# A helical minibinder on a bacteriophage HNH endonuclease

The binder covers a surface of a bacteriophage HNH endonuclease built around a helix rich in arginine and glutamine. Beside that helix lie loops with exposed backbone and hydrophobic side chains, along with the target's C-terminal end. The binder has 89 residues and meets this surface with two helices and an acidic N-terminal loop. All structures and binding outcomes here are computed predictions, and none comes from an experiment.

Target sequence: MVTRSPKFSMRRKTMAIFKRCNRCHELYEGERCQKCHTKISVAYQRRKLKENENLKRYHSRVWQRCRQEVINKYLGYDIWLMGVGIVRACKPAYIHHIVERDENPDLFLDVDNLIPVIHASHEEIHKWYDGGKRAEAIARIEKGKEEFTRRFHDS

Starting binder sequence: DDDDDQEMSETAYFLHQIQVLLARIKHIIIRRLRYLLKHGHHNTKIIIILIILLIIIKILQYIFFELLSEQQEKDDDERERERRRRRRQ

Each trial mutates the best design so far, called the reference, and is compared with it.

## Helix 2 and the N-terminal loop

The first trial puts L68F on the binder, and predicted affinity matches that of the reference. The leucine, in helix 2, only grazes target Q68, and the phenylalanine is just as loosely placed against target Q64 and R67. Some contacts elsewhere drop out, including the hydrogen bond from binder Q72 to target Q64. The larger ring seems to find nothing to settle against, and leucine stays.

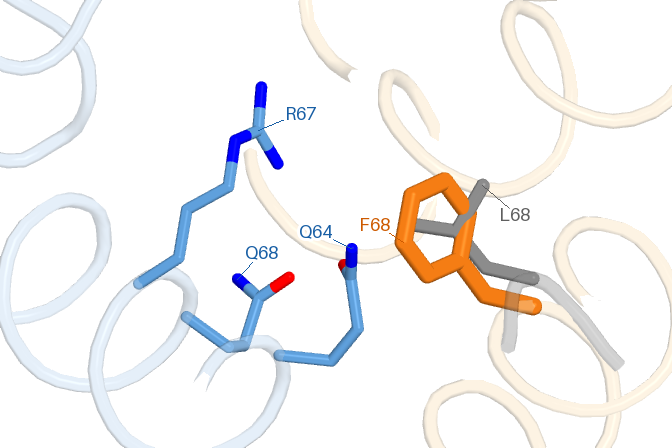
Binder mutation L68F, with the old side chain in gray, the new one in orange, and target Q64, R67 and Q68 in blue. These views use one predicted model apiece and draw its polar contacts as dashes; only those that persist from model to model count as bonds in the text.

Q6N, when placed in the reference, seems inconsequential for predicted binding. The glutamine, in the N-terminal loop, brushes target Y94, while the shorter asparagine makes no lasting contact. There is probably little to lose here, and the mutation is not kept.

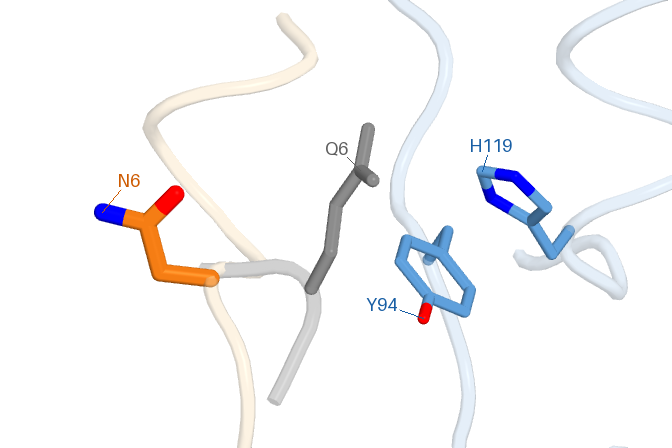
Binder mutation Q6N, shown with target Y94 and H119.

## Helix 1 at the target's L75–Y77 loop

Judged against the reference, the R24K variant's modelled hold on the target is looser. Binder R24, in helix 1, hydrogen bonds to the backbone of target L75 and lies against target Y77. Lysine keeps the charge and the Y77 contact but loses the hydrogen bond. This suggests that positive charge is not enough, and that the reach and geometry of the guanidinium group matter. Arginine stays.

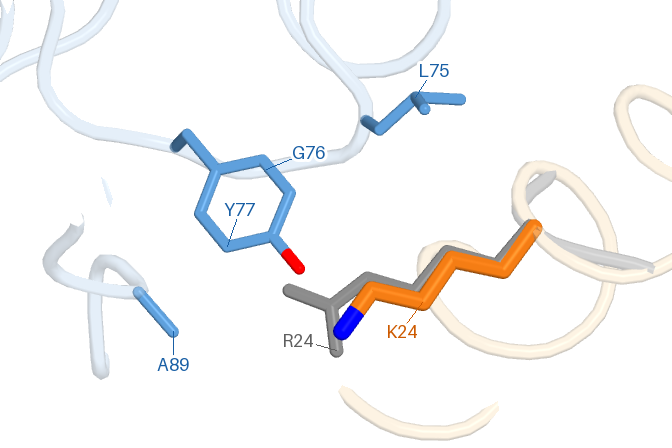
Binder mutation R24K, shown with target L75, G76, Y77 and A89.

Next comes R24Y, and the result is predicted to be a far looser binder than the reference. The variant cannot be placed on the target with any certainty, so there are no reliable tyrosine contacts to compare with those of arginine at target L75 and Y77. A rigid, neutral ring may be unable to reproduce the backbone hydrogen bond, which would agree with the lysine result. The starting design remains the reference.

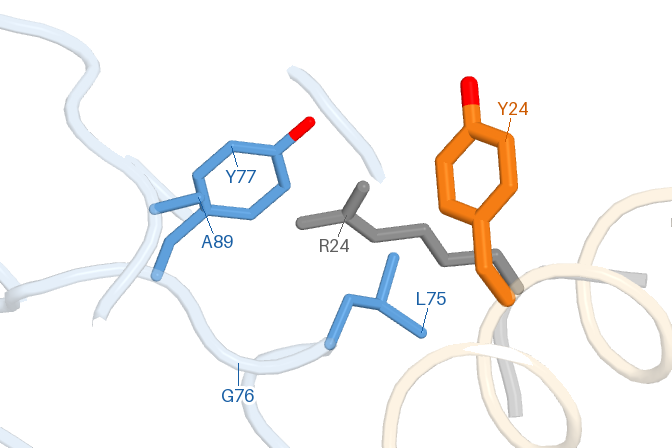
Binder mutation R24Y, shown with target L75, G76, Y77 and A89.

## Both helices across the target's helix and loops

With H16Y and F65M included together, the binder is expected to outbind the reference. In helix 1, binder H16 rests against target I71 and P92. Tyrosine keeps those contacts, extends to target A93, and hydrogen bonds to the backbone of target C90 and A93. Its hydroxyl can both donate and accept, which suits an exposed stretch of main chain.

In helix 2, binder F65 lies across target Q64, R65 and Q68, whereas the more flexible methionine touches only R65 and Q68. Elsewhere, binder Q19 gains a hydrogen bond to target N72, binder E66 a salt bridge to target R65, and binder D4 a contact with target I95. Binder D2 and Q72 let go of target F108 and Q64, respectively. The tyrosine's backbone bonds are a tempting explanation, but neither mutation is tried alone, so the credit belongs to the pair. Both are carried forward.

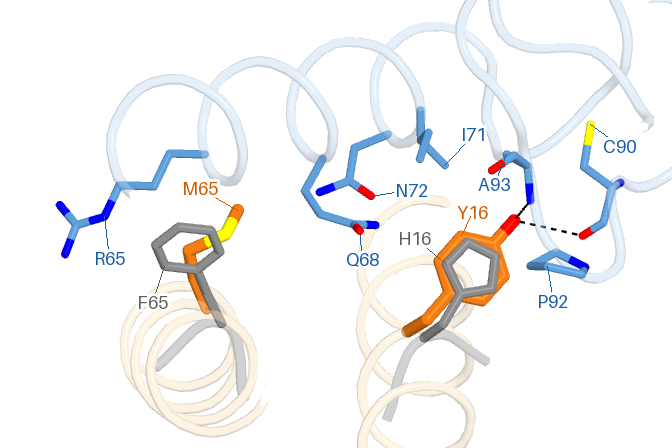
Binder mutations H16Y and F65M, shown with target R65, Q68, I71, N72, C90, P92 and A93.

## Helix 1 at the target's C-terminal end

With H27N on the binder, predicted affinity rises relative to the reference. The histidine touches target L75, F152 and H153 and hydrogen bonds to the F152 backbone. Asparagine preserves that bond and the L75 contact while giving up the packing against both rings. Binder Q72 regains its bond to target Q64, though binder D4 leaves target I95 and binder M65 leaves target R65. The contacts do not readily explain the gain; perhaps a compact amide makes the same backbone bond with less crowding. N27 joins the reference.

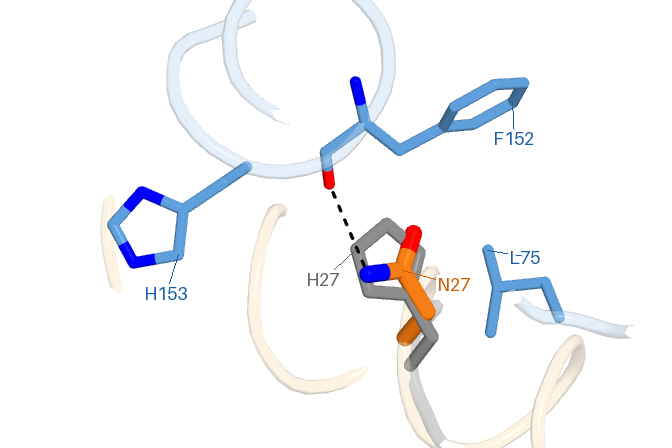
Binder mutation H27N, shown with target L75, F152 and H153.

## The middle of the interface

L68F, placed now in the updated reference, again seems to be of no consequence for predicted binding. Here the leucine sits against target Q68, and phenylalanine trades that for glancing contact with target Q64 and R67. Binder M65 and S69 pick up packing along the target helix, while binder Q19 and Q72 lose their hydrogen bonds. These shifts may cancel, and leucine is retained.

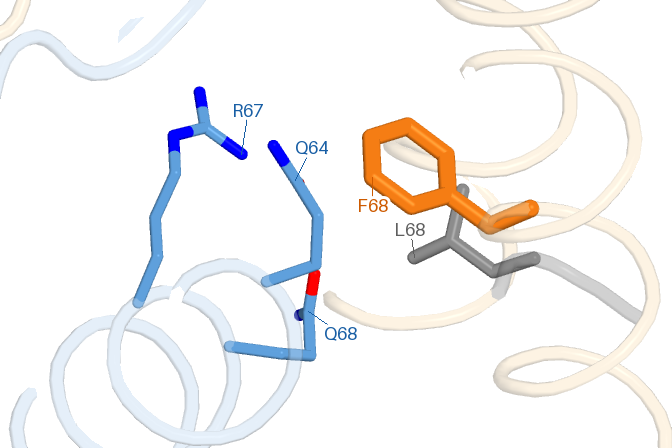
Binder mutation L68F, shown with target Q64, R67 and Q68.

Compared with the reference, the V20M variant has a looser predicted hold on the target. Binder V20, in helix 1, fits against target G76, where the absence of a side chain allows a close approach. Methionine instead contacts target F152, and the binder sits differently on the target. A likely reading is that the longer side chain does not fit over the glycine and displaces the helix. Valine stays.

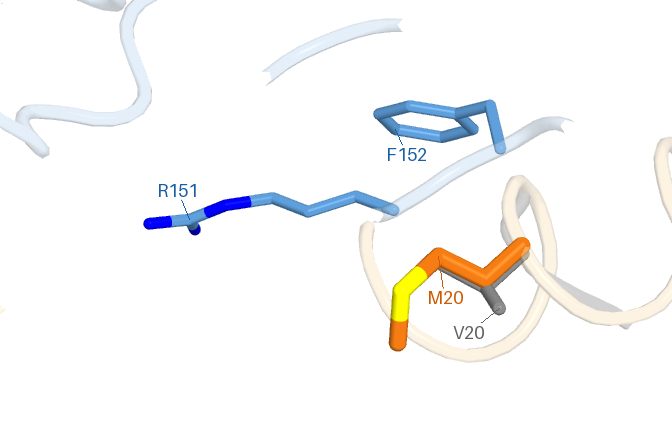
Binder mutation V20M, with the old binder laid onto the new pose and target R151 and F152 drawn.

The next trial evaluates L68G, and the result is modelled to be about as tight a binder as the reference. Glycine removes the contact with target Q68. Hydrogen bonds also lapse from binder Y16, Q19 and Q72 to target A93, N72 and Q64, respectively. Since glycine, leucine and phenylalanine fare alike, the side chain at binder position 68 appears to contribute little. The reference is unchanged.

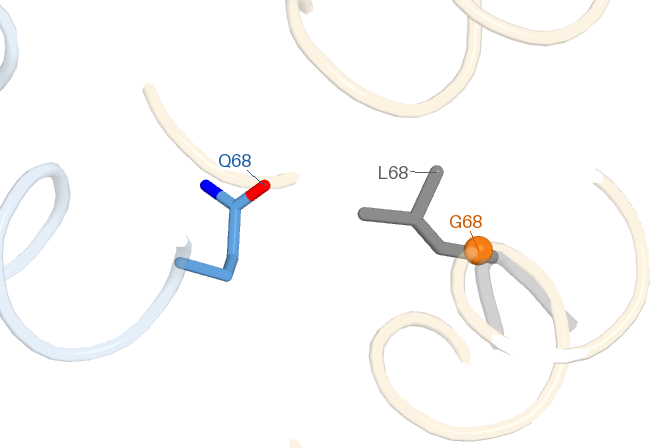
Binder mutation L68G, shown with target Q68.

## Helix 2 along the target's S60–R65 stretch

With D76L included, the binder is predicted to track the reference closely. The aspartate, farther along helix 2, hydrogen bonds to target S60, which leucine merely skims. A polar bond near the rim competes with water and may be worth little overall. The mutation is not kept.

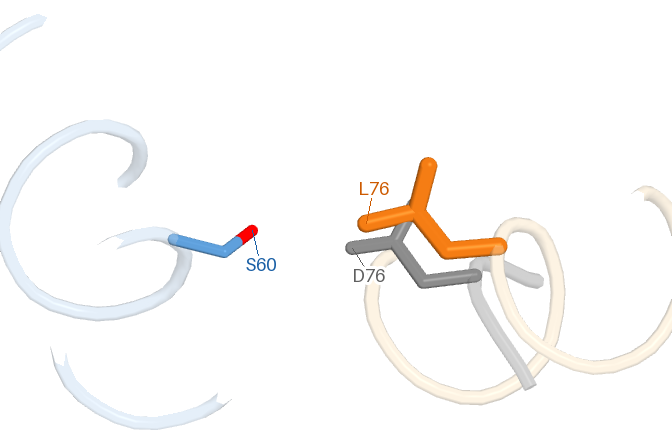
Binder mutation D76L, shown with target S60.

In S69L versus the reference, the advantage in predicted binding goes to the variant. The serine hardly reaches target R65, whereas leucine nestles among target R61, Q64 and R65. Although these residues have polar tips, their methylene stems offer a nonpolar surface, and covering it plausibly accounts for the gain. Leucine also favors a helix more than serine does, which may help. L69 is carried forward.

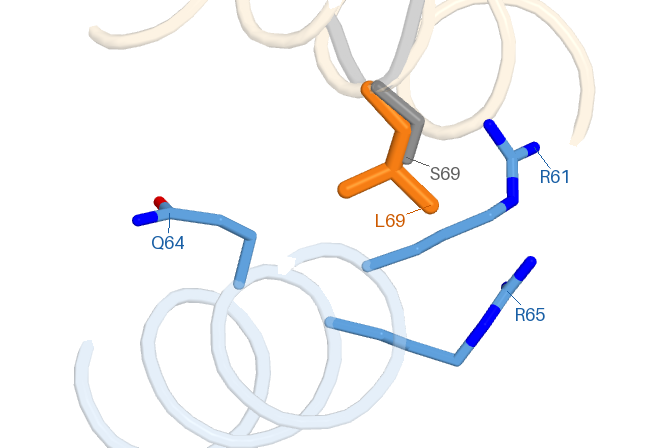
Binder mutation S69L, shown with target R61, Q64 and R65.

## The N-terminal loop and the polar contacts of the helices

With D5L on the binder, computed affinity is about level with the reference. The aspartate makes only faint contact with target Y94, while leucine lies against both Y94 and target H119. The added packing brings no clear benefit, possibly because holding a flexible terminus in place has its own cost. Aspartate stays.

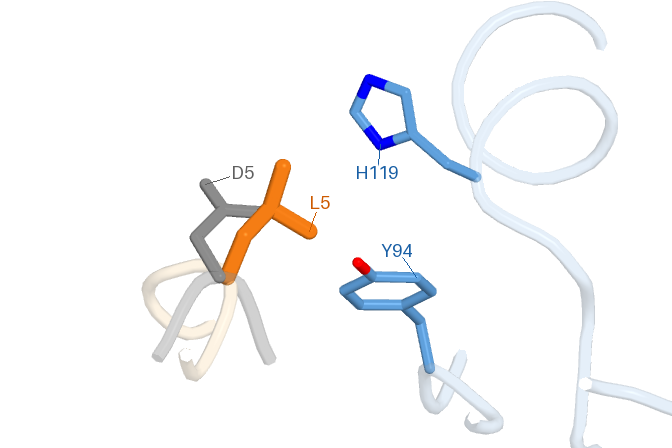
Binder mutation D5L, shown with target Y94 and H119.

Placing Q19N in the reference appears to make little difference to predicted binding. Binder Q19, in helix 1, leans on target Q68 and hydrogen bonds to target N72. The shorter amide keeps the packing but loses the bond, and binder R34 also loses a hydrogen bond to target H153. Both bonds look dispensable, though the reference keeps its glutamine.

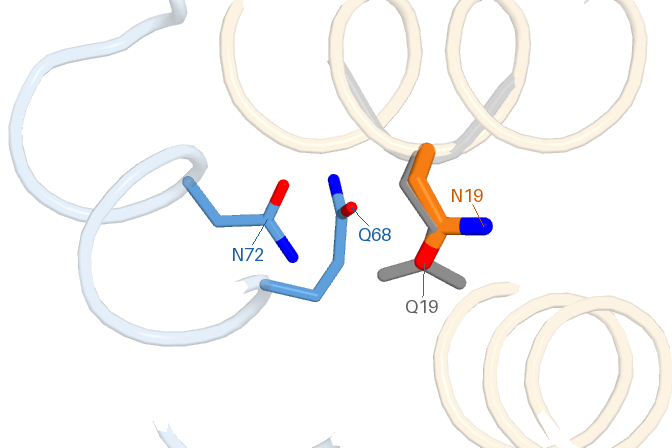
Binder mutation Q19N, shown with target Q68 and N72.

Judged against the reference, the Q72K variant's modelled hold is neither firmer nor looser. At this helix 2 position, glutamine and lysine each touch target Q64 and hydrogen bond to it. Lysine also brings a positive charge near target R67, with no evident penalty, perhaps because solvent screens it. The mutation is not adopted.

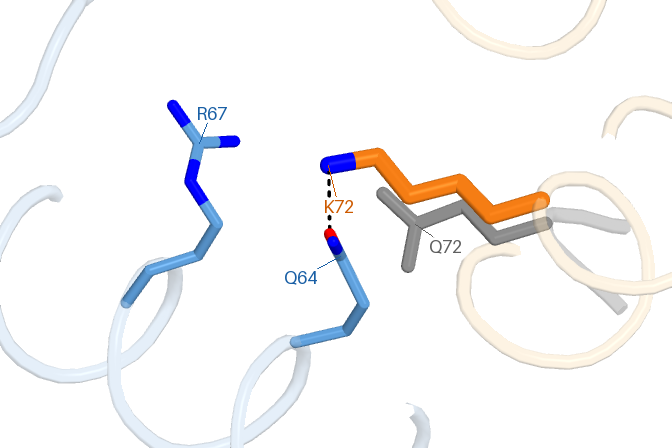
Binder mutation Q72K, shown with target Q64 and R67.

R34Y against the reference comes out as a tie in predicted binding. Binder R34, in helix 1, lies against target H153 and hydrogen bonds to its side chain and backbone. Tyrosine has no persistent contact with the target. Meanwhile, binder R31 swaps a hydrogen bond to target S155 for one to the backbone of target R151, which may partly compensate. Arginine is retained.

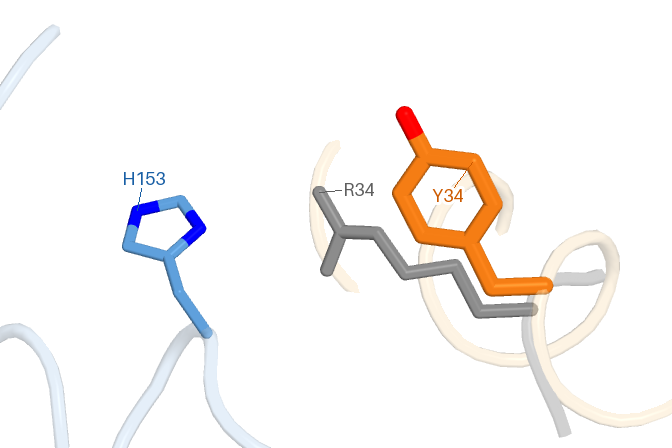
Binder mutation R34Y, shown with target H153.

## The whole interface

The best design carries H16Y, H27N, F65M and S69L. It is predicted to bind far better than the starting design, and its interface is modelled with confidence.

Final binder sequence: DDDDDQEMSETAYFLYQIQVLLARIKNIIIRRLRYLLKHGHHNTKIIIILIILLIIIKILQYIFMELLLEQQEKDDDERERERRRRRRQ

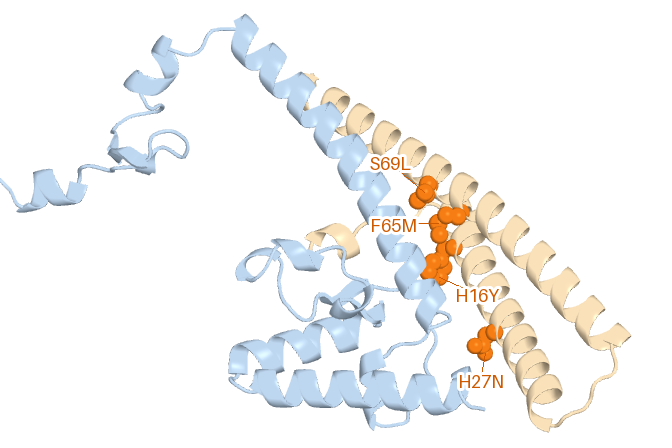
The final complex, with the target in pale blue, the binder in pale orange, and the side chains changed by H16Y, H27N, F65M and S69L as orange spheres.

On binder helix 1, the predictions favor side chains that hydrogen bond to exposed target backbone: arginine at 24 for target L75, asparagine at 27 for target F152, and tyrosine at 16 for target C90 and A93. The tyrosine is supported only in combination with methionine at binder position 65. On helix 2, they favor leucine at 69 across the stems of target R61, Q64 and R65. Binder E66 and E73 form salt bridges in that same arginine patch, although no trial tests them.

The changes to avoid are lysine or, especially, tyrosine at binder position 24, and a long side chain such as methionine at 20, where compact valine fits over target G76. The mutations tried at binder positions 5, 6, 19, 34, 68, 72 and 76 leave predicted binding about the same, so a contact gained or lost there is a poor guide to a better design.